Biochemist: The target is amidophosphoribosyltransferase from an unclassified Candidatus Arthromitus, possibly just one domain of it.

Target sequence: MGKWSKKILDLIYPNLNLCVSCYEKIDDKFICHECMRDIKFNEDFNRVDFNDFHAYNACYYFGTMKNIIYNFKIHKDFRSGEYLSIILNSYIKKLNIKIDYLSYVPRDRNKIKKEGFDQSHYLTKTLSKSLDIPYIKLLYCIGKKHDQKKLDISERTVNIKDKFFINKHVDLSMLRNKKVLIIDDVATTYSTLNEVCGIIKKSTFEMDLSVLTIAKTLI

Starting minibinder, 67 residues: GLKEKLEKIKELIDEAIDNDDNLPLLFRMLRDAKKEFMEILKNVKEEPTEEEMEMIKDNSDAFRGYL

Co-folded model of the target and the binder:
């Protein structure tokens, strides 16, 4: 492999020595000590029970966590994504619950192509490898954000509900009496999680369904 | 040229994404795209032009995410 191939690869996969939150130079792999101390972890491992699922959150959405999530979602900083997966891995291990499968909330394919990659899939795939837990895609999404901009708020809400579907490539009968953890990145509201989990539970109600979000918003 | 070859890789990635409800198929298609990408890199003999470098930067999220 020649020097020009390496130059191209370095452009795609840069070796950065910057804090994933503040971008100051660091000696550590991901984050400076000051940004690390500002992370507000959910130390009580509290959950919120909804009709169809149990909700957990690893952190709270402000300060350093807001910066890391912004850098992952907006700047497409994969080191921020890797660090977020480390946080989730640590939280899941301390939670000490049985998990048979991981899954994630799907994104619209046209948005994935436009933005480059699927962040929810990336986080779930990374966690699947580090936890040695298989993952599945339970739902697919059909979204037309361009068409949604033409609708009023009421019509947009109905259109969002109609866009999540059970993935026909997954045999849901194999999930009976299984424990599934859905990994939620940041932007998914509890309204969306209720819809997604409701669709899943209608198909296989004996499934034990939980959701883990990286950072809980106040709303 | 290099630009056209890398544009084809982006097209292969987009085609794979169109099958992202079938994870085994998605990964098989991405493996093929990665194999073709590595073959392109083996054959780079000249410094990329500014236009080629900009195309790489504009698509780096997809290349990094899937290759």

How does this design sit?

Structural biologist: The binder's first helix and following loop bring Asp18, Asp20 and Asp21 to a basic patch, target Arg109, Lys113 and Lys137. Its second and third helices cover target Ile8, Leu11 and Ile12, while its Phe27 and Tyr66 lie against target His121 and Phe117, respectively. Every structure and outcome here is a computed prediction, not a laboratory measurement.

Biochemist: Taking that as the working design, how does the Pro48Met, Phe63Leu mutant compare?

Structural biologist: It is predicted to bind far more weakly. Binder Pro48 normally rests on target Trp4 and Ile8, and binder Phe63 on target Ile12. The mutant cannot be placed reliably, so its contacts are unknown. A looser loop or thinner hydrophobic cover could be responsible.

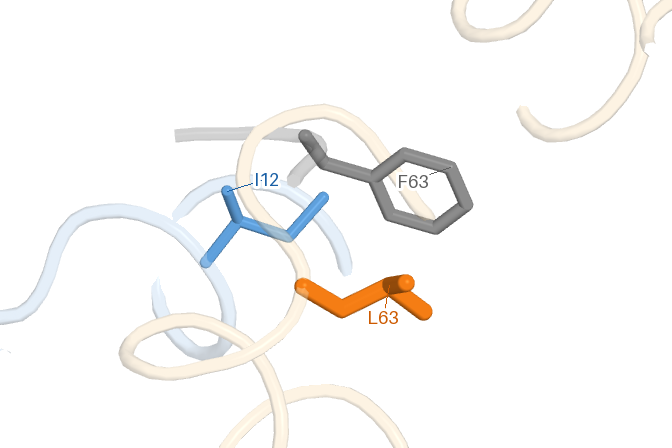
Phe63Leu overlaid on the working design's pose beside target Ile12, with the old side chain gray, the new orange and target residues blue. The close-ups each come from a single predicted structure, whose polar contacts are dashed; some don't hold up in repeat predictions, and the text doesn't count them.

Biochemist: Do Asp20Gly and Ala62Asp hurt binding?

Structural biologist: Yes, badly, in the prediction, and no dependable pose emerges. Glycine removes the carboxylate that pairs with target Arg109 and Lys137, while aspartate puts a charge where binder Ala62 meets target Gly116. Either could be costly.

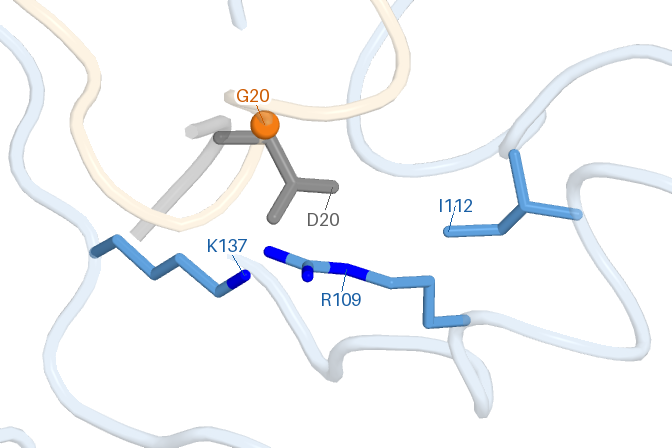
Asp20Gly with target Arg109, Ile112 and Lys137.

Biochemist: Does Leu26Ala with Gly65Gln outperform the working design?

Structural biologist: No, it is predicted to fall far short. Binder position 26 loses its faint touch on target His121. The new glutamine lies against target Phe117 and hydrogen-bonds to the target's Asp118 backbone. But the binder shifts, losing its Asp20 backbone bond to target Lys137 and its Asp21 contact with target His169. A local gain may come at the expense of the wider fit.

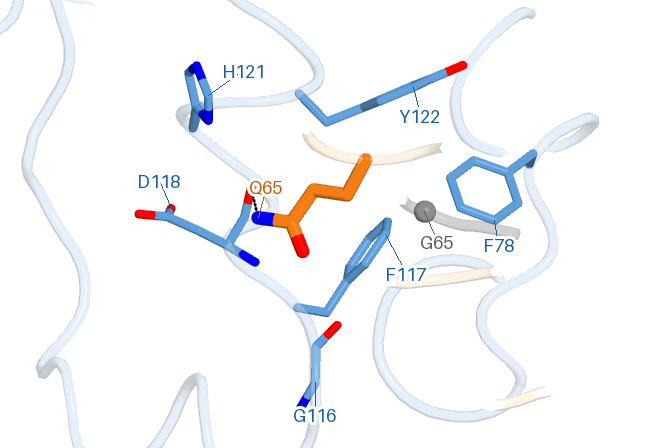
Gly65Gln with target Phe78, Phe117, Asp118 and His121.

Biochemist: Is the mutant with Asp21Trp, Leu23Gln, Phe27Asn and Asp61Leu a downgrade?

Structural biologist: Yes, a steep predicted downgrade, with no clear placement. It gives up a salt bridge to target Arg109, makes two hydrophobic residues beside target Tyr135 polar, and removes an acid next to target Lys76. Their effects cannot be separated.

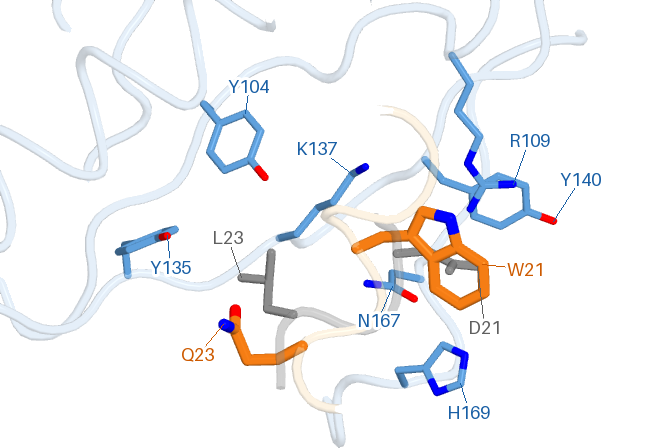
Asp21Trp and Leu23Gln overlaid on the working pose near target Arg109, Tyr135, Lys137 and His169.

Biochemist: Does Phe27Trp with Glu46Met retain less affinity?

Structural biologist: Yes, much less is predicted, and the pose is uncertain. Binder Phe27 fits among target His121, Lys125 and Tyr135, where tryptophan may be too bulky. Binder Glu46 only grazes target Trp4, though its replacement could also matter.

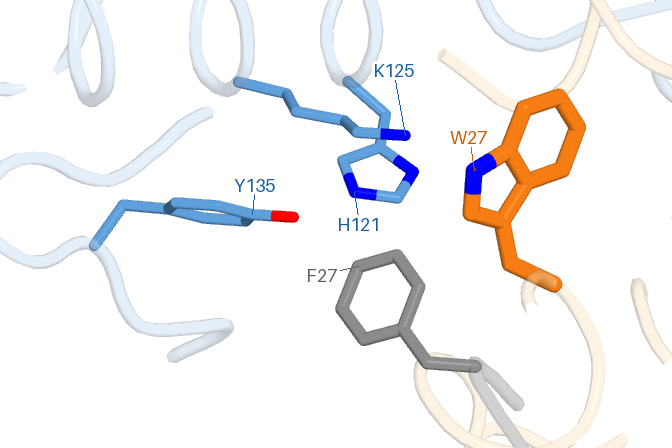
Phe27Trp overlaid on the working pose among target His121, Lys125 and Tyr135.

Biochemist: Is Leu41His with Tyr66Arg worth pursuing?

Structural biologist: No, modelled binding is far worse, without a settled pose. Binder Leu41 sits against target Ile8 and Leu9, a greasy surface that may suit histidine poorly. Binder Tyr66 meets target Phe117 and bonds to the target's Asp118 backbone, a fit that flexible, charged arginine may not reproduce.

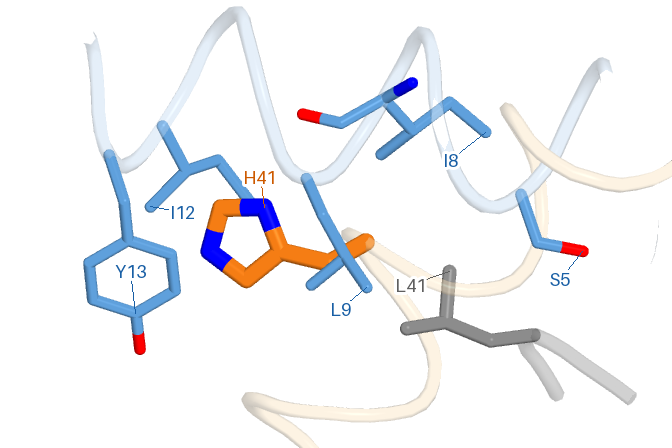
Leu41His overlaid on the working pose by target Ser5, Ile8, Leu9 and Ile12.

Biochemist: How does the Asp14Ser, Leu23Lys mutant bind?

Structural biologist: About as well as the working design, by prediction. Serine keeps little of the contact with target Lys113, and lysine retains target Tyr135 but loses target Lys137. Elsewhere, binder Met53 and Ser60 gain packing on the target's first helix, perhaps compensating. Neither change is kept.

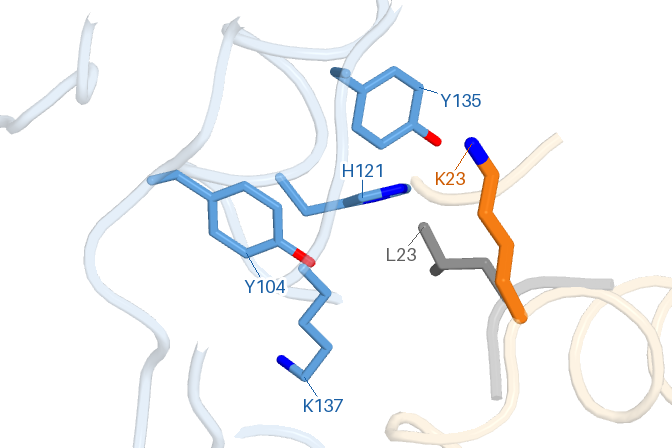
Leu23Lys with target Tyr104, His121, Tyr135 and Lys137.

Biochemist: Do Asn19His, Asp20Arg, Leu23Arg and Leu26Ile hurt?

Structural biologist: Yes, predicted binding suffers greatly, and the mutant has no reliable placement. Binder Asn19 and Leu26 are marginal contacts to begin with. The arginines replace residues touching target Lys137, one also paired with target Arg109, so charge repulsion is plausible.

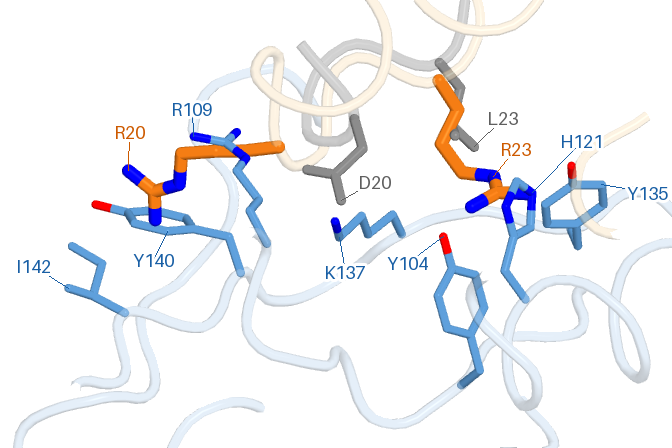
Asp20Arg and Leu23Arg overlaid on the working pose near target Arg109, Tyr135 and Lys137.

Biochemist: Does Asn22Tyr with Tyr66Lys beat the working design?

Structural biologist: No, it is computed to do far worse, with its pose unresolved. A large ring replaces the asparagine against target His169, and the binder's ring against target Phe117 disappears. Crowding or lost aromatic packing might explain it.

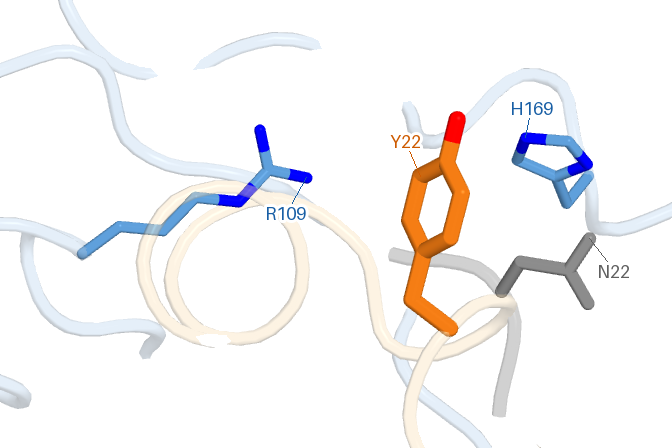
Asn22Tyr overlaid on the working pose beside target Arg109 and His169.

Biochemist: Should Asp18Gln, Asp21Glu, Phe37Leu and Tyr66Arg together count as a downgrade?

Structural biologist: Yes, a large one in the prediction, leaving no trustworthy pose. Glutamine cannot keep the salt bridge to target Lys113, and glutamate lengthens the acid facing target Arg109. The binder also loses rings against target Leu9, Ile12 and Phe117. Any of these could contribute.

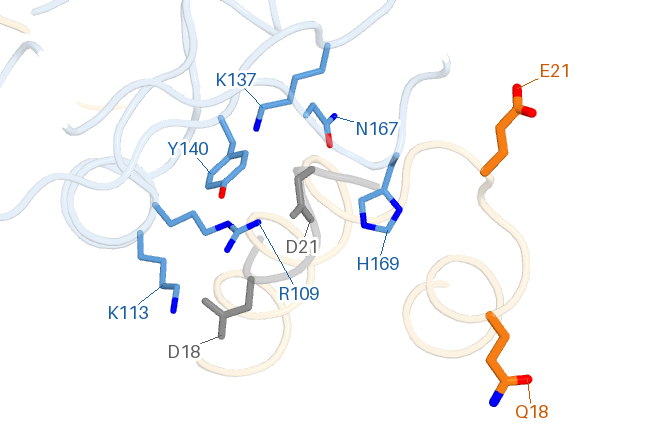
Asp21Glu and Asp18Gln overlaid on the working pose near target Arg109, Lys113, Asn167 and His169.

Biochemist: Does Phe27Tyr with Asn59Gln retain less affinity?

Structural biologist: No, it is predicted to hold more, and it becomes the working design. Binder Tyr27 keeps a ring against target His121 and adds hydrogen bonds to that histidine and target Tyr135. Binder position 59 makes no lasting contact either way, so the hydroxyl is the likelier explanation, though it is not tested alone. Elsewhere, binder Lys10 gains a bond to the target's Lys113 backbone, while binder Leu23 leaves target Tyr135.

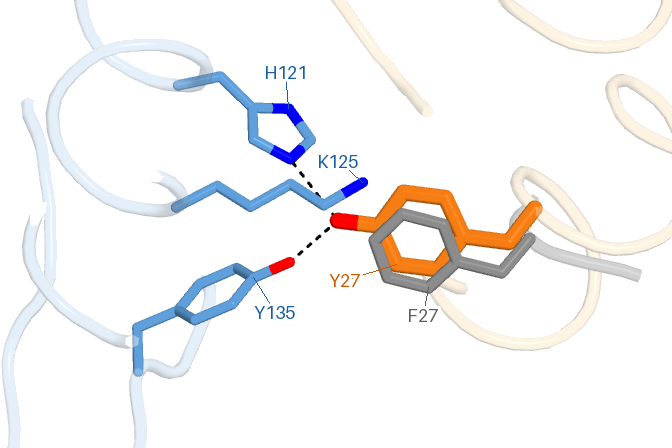
Phe27Tyr with target His121, Lys125 and Tyr135.

Biochemist: On that background, is Lys10Met with Leu23Asn worth pursuing?

Structural biologist: No, expected binding is much worse, and no firm pose results. Methionine's side chain cannot donate that bond to target Lys113, and asparagine offers less hydrophobic surface to target Lys137. Either loss may matter.

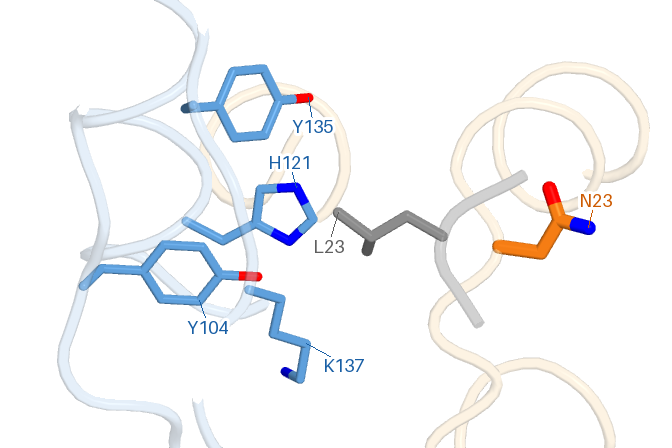
Leu23Asn overlaid on the working pose near target Tyr104, His121, Tyr135 and Lys137.

Biochemist: How does Asp18Trp with Tyr66Met compare?

Structural biologist: It is modelled as binding far more weakly, with no convincing placement. Tryptophan removes the charge paired with target Lys113. Methionine replaces a ring that now lies against target Ile112, Phe117 and His121. Hydrophobicity alone may be insufficient there, but the paired change clouds that reading.

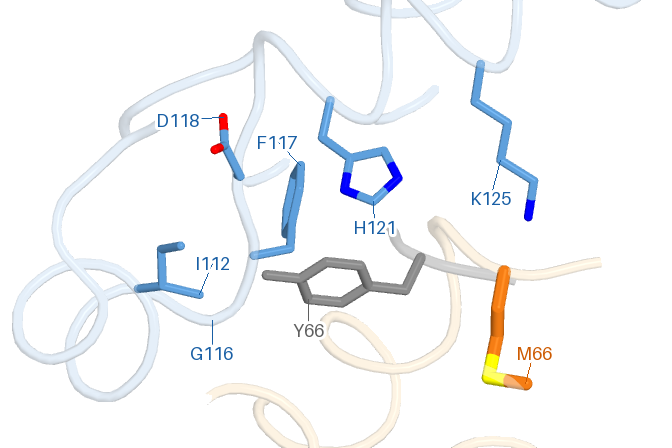
Tyr66Met overlaid on the working pose among target Ile112, Phe117, Asp118 and His121.

Biochemist: Do Tyr27Phe and Val44Ala hurt binding?

Structural biologist: Yes, severely, by prediction, and the pose becomes uncertain. The binder loses the hydroxyl serving target His121 and Tyr135, and shortens a side chain against target Ile8. Since the starting design docks with phenylalanine, the missing hydroxyl may not be the whole explanation.

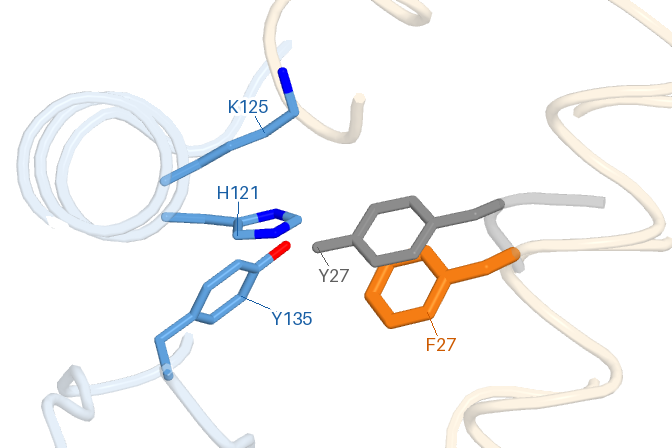
Tyr27Phe with target His121, Lys125 and Tyr135.

Biochemist: Does Lys42Ala with Glu46Arg outperform the working design?

Structural biologist: Yes, it is predicted to bind better, and both changes carry forward. Binder Lys42 has no stable contact, whereas alanine brushes target Met1 and Gly2. Binder position 46 skims target Trp4 before and after. Such faint contacts do not explain the gain.

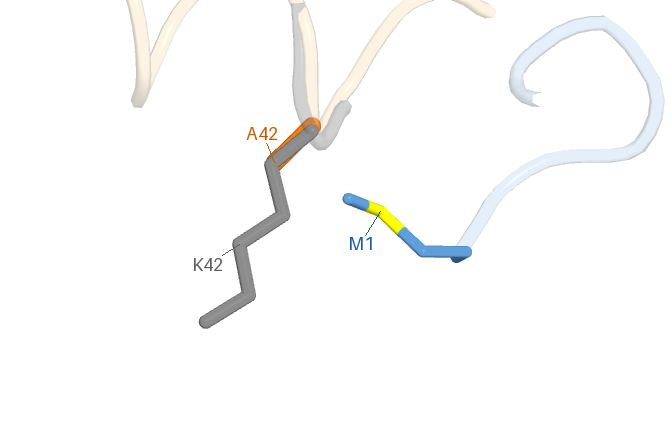
Lys42Ala beside target Met1.

Biochemist: Is the mutant with Leu26Phe, Val44Asn, Arg46Glu and Ala62Tyr a downgrade?

Structural biologist: No, it is a predicted upgrade, and all four changes are kept. Binder Ala62 touches only target Gly116, but tyrosine also reaches target Ile112 and Phe117 and hydrogen-bonds to the backbones of target Ile112 and Lys113. A ring tipped with a hydroxyl plausibly suits that mixed surface, though the credit may be shared.

Binder Phe26 gains a light touch on target His121, and the restored Glu46 makes a backbone hydrogen bond to target Trp4. Binder Asn44 trades valine's packing on target Trp4 and Ile8 for glancing contacts, so valine is dispensable in this combination.

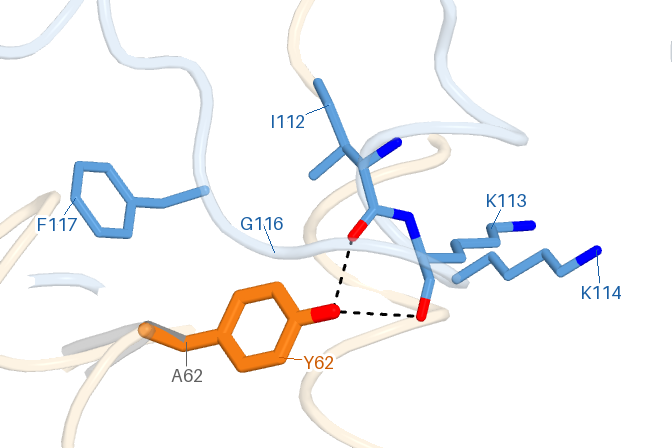
Ala62Tyr with target Ile112, Lys113, Gly116 and Phe117.

Biochemist: Which design is best overall?

Structural biologist: That one, with a confidently modelled interface and far better predicted binding than the start. It carries Leu26Phe, Phe27Tyr, Lys42Ala, Val44Asn, Asn59Gln and Ala62Tyr.

Final sequence: GLKEKLEKIKELIDEAIDNDDNLPLFYRMLRDAKKEFMEILANNKEEPTEEEMEMIKDQSDYFRGYL

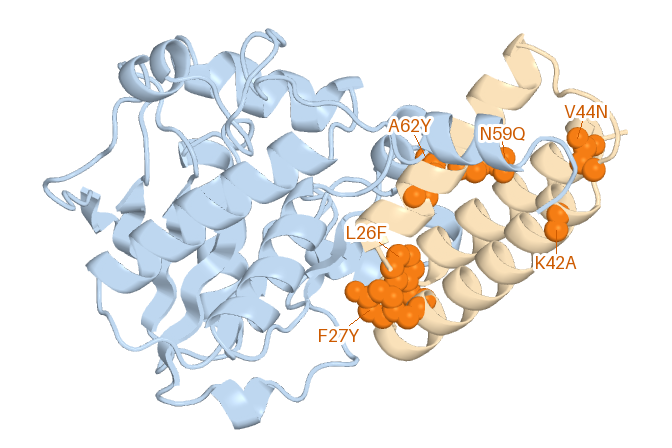
The whole final complex, with the target pale blue, the binder pale orange and side chains that differ from the start as orange spheres.

Biochemist: What does this target want from a binder?

Structural biologist: The predictions favor aspartates at binder positions 18, 20 and 21, facing target Arg109 and Lys113, with binder Ile17 packing alongside and binder Lys10 bonding to the target backbone. They favor tyrosines at binder positions 27, 62 and 66: the first hydrogen-bonds to target His121 and Tyr135, and the others combine packing on target Phe117 with bonds to nearby backbone. Hydrophobic binder residues Leu41, Pro48, Met53 and Ile56 cover target Trp4, Ile8 and Leu11.

The predictions disfavor mutants that remove or reverse those acidic charges, replace binder Tyr66, put tryptophan or asparagine at binder position 27, or disturb binder Leu41, Pro48 or Phe63. Every change comes with others, so these preferences are inferences. Added contacts look most promising when the rest of the interface stays in place.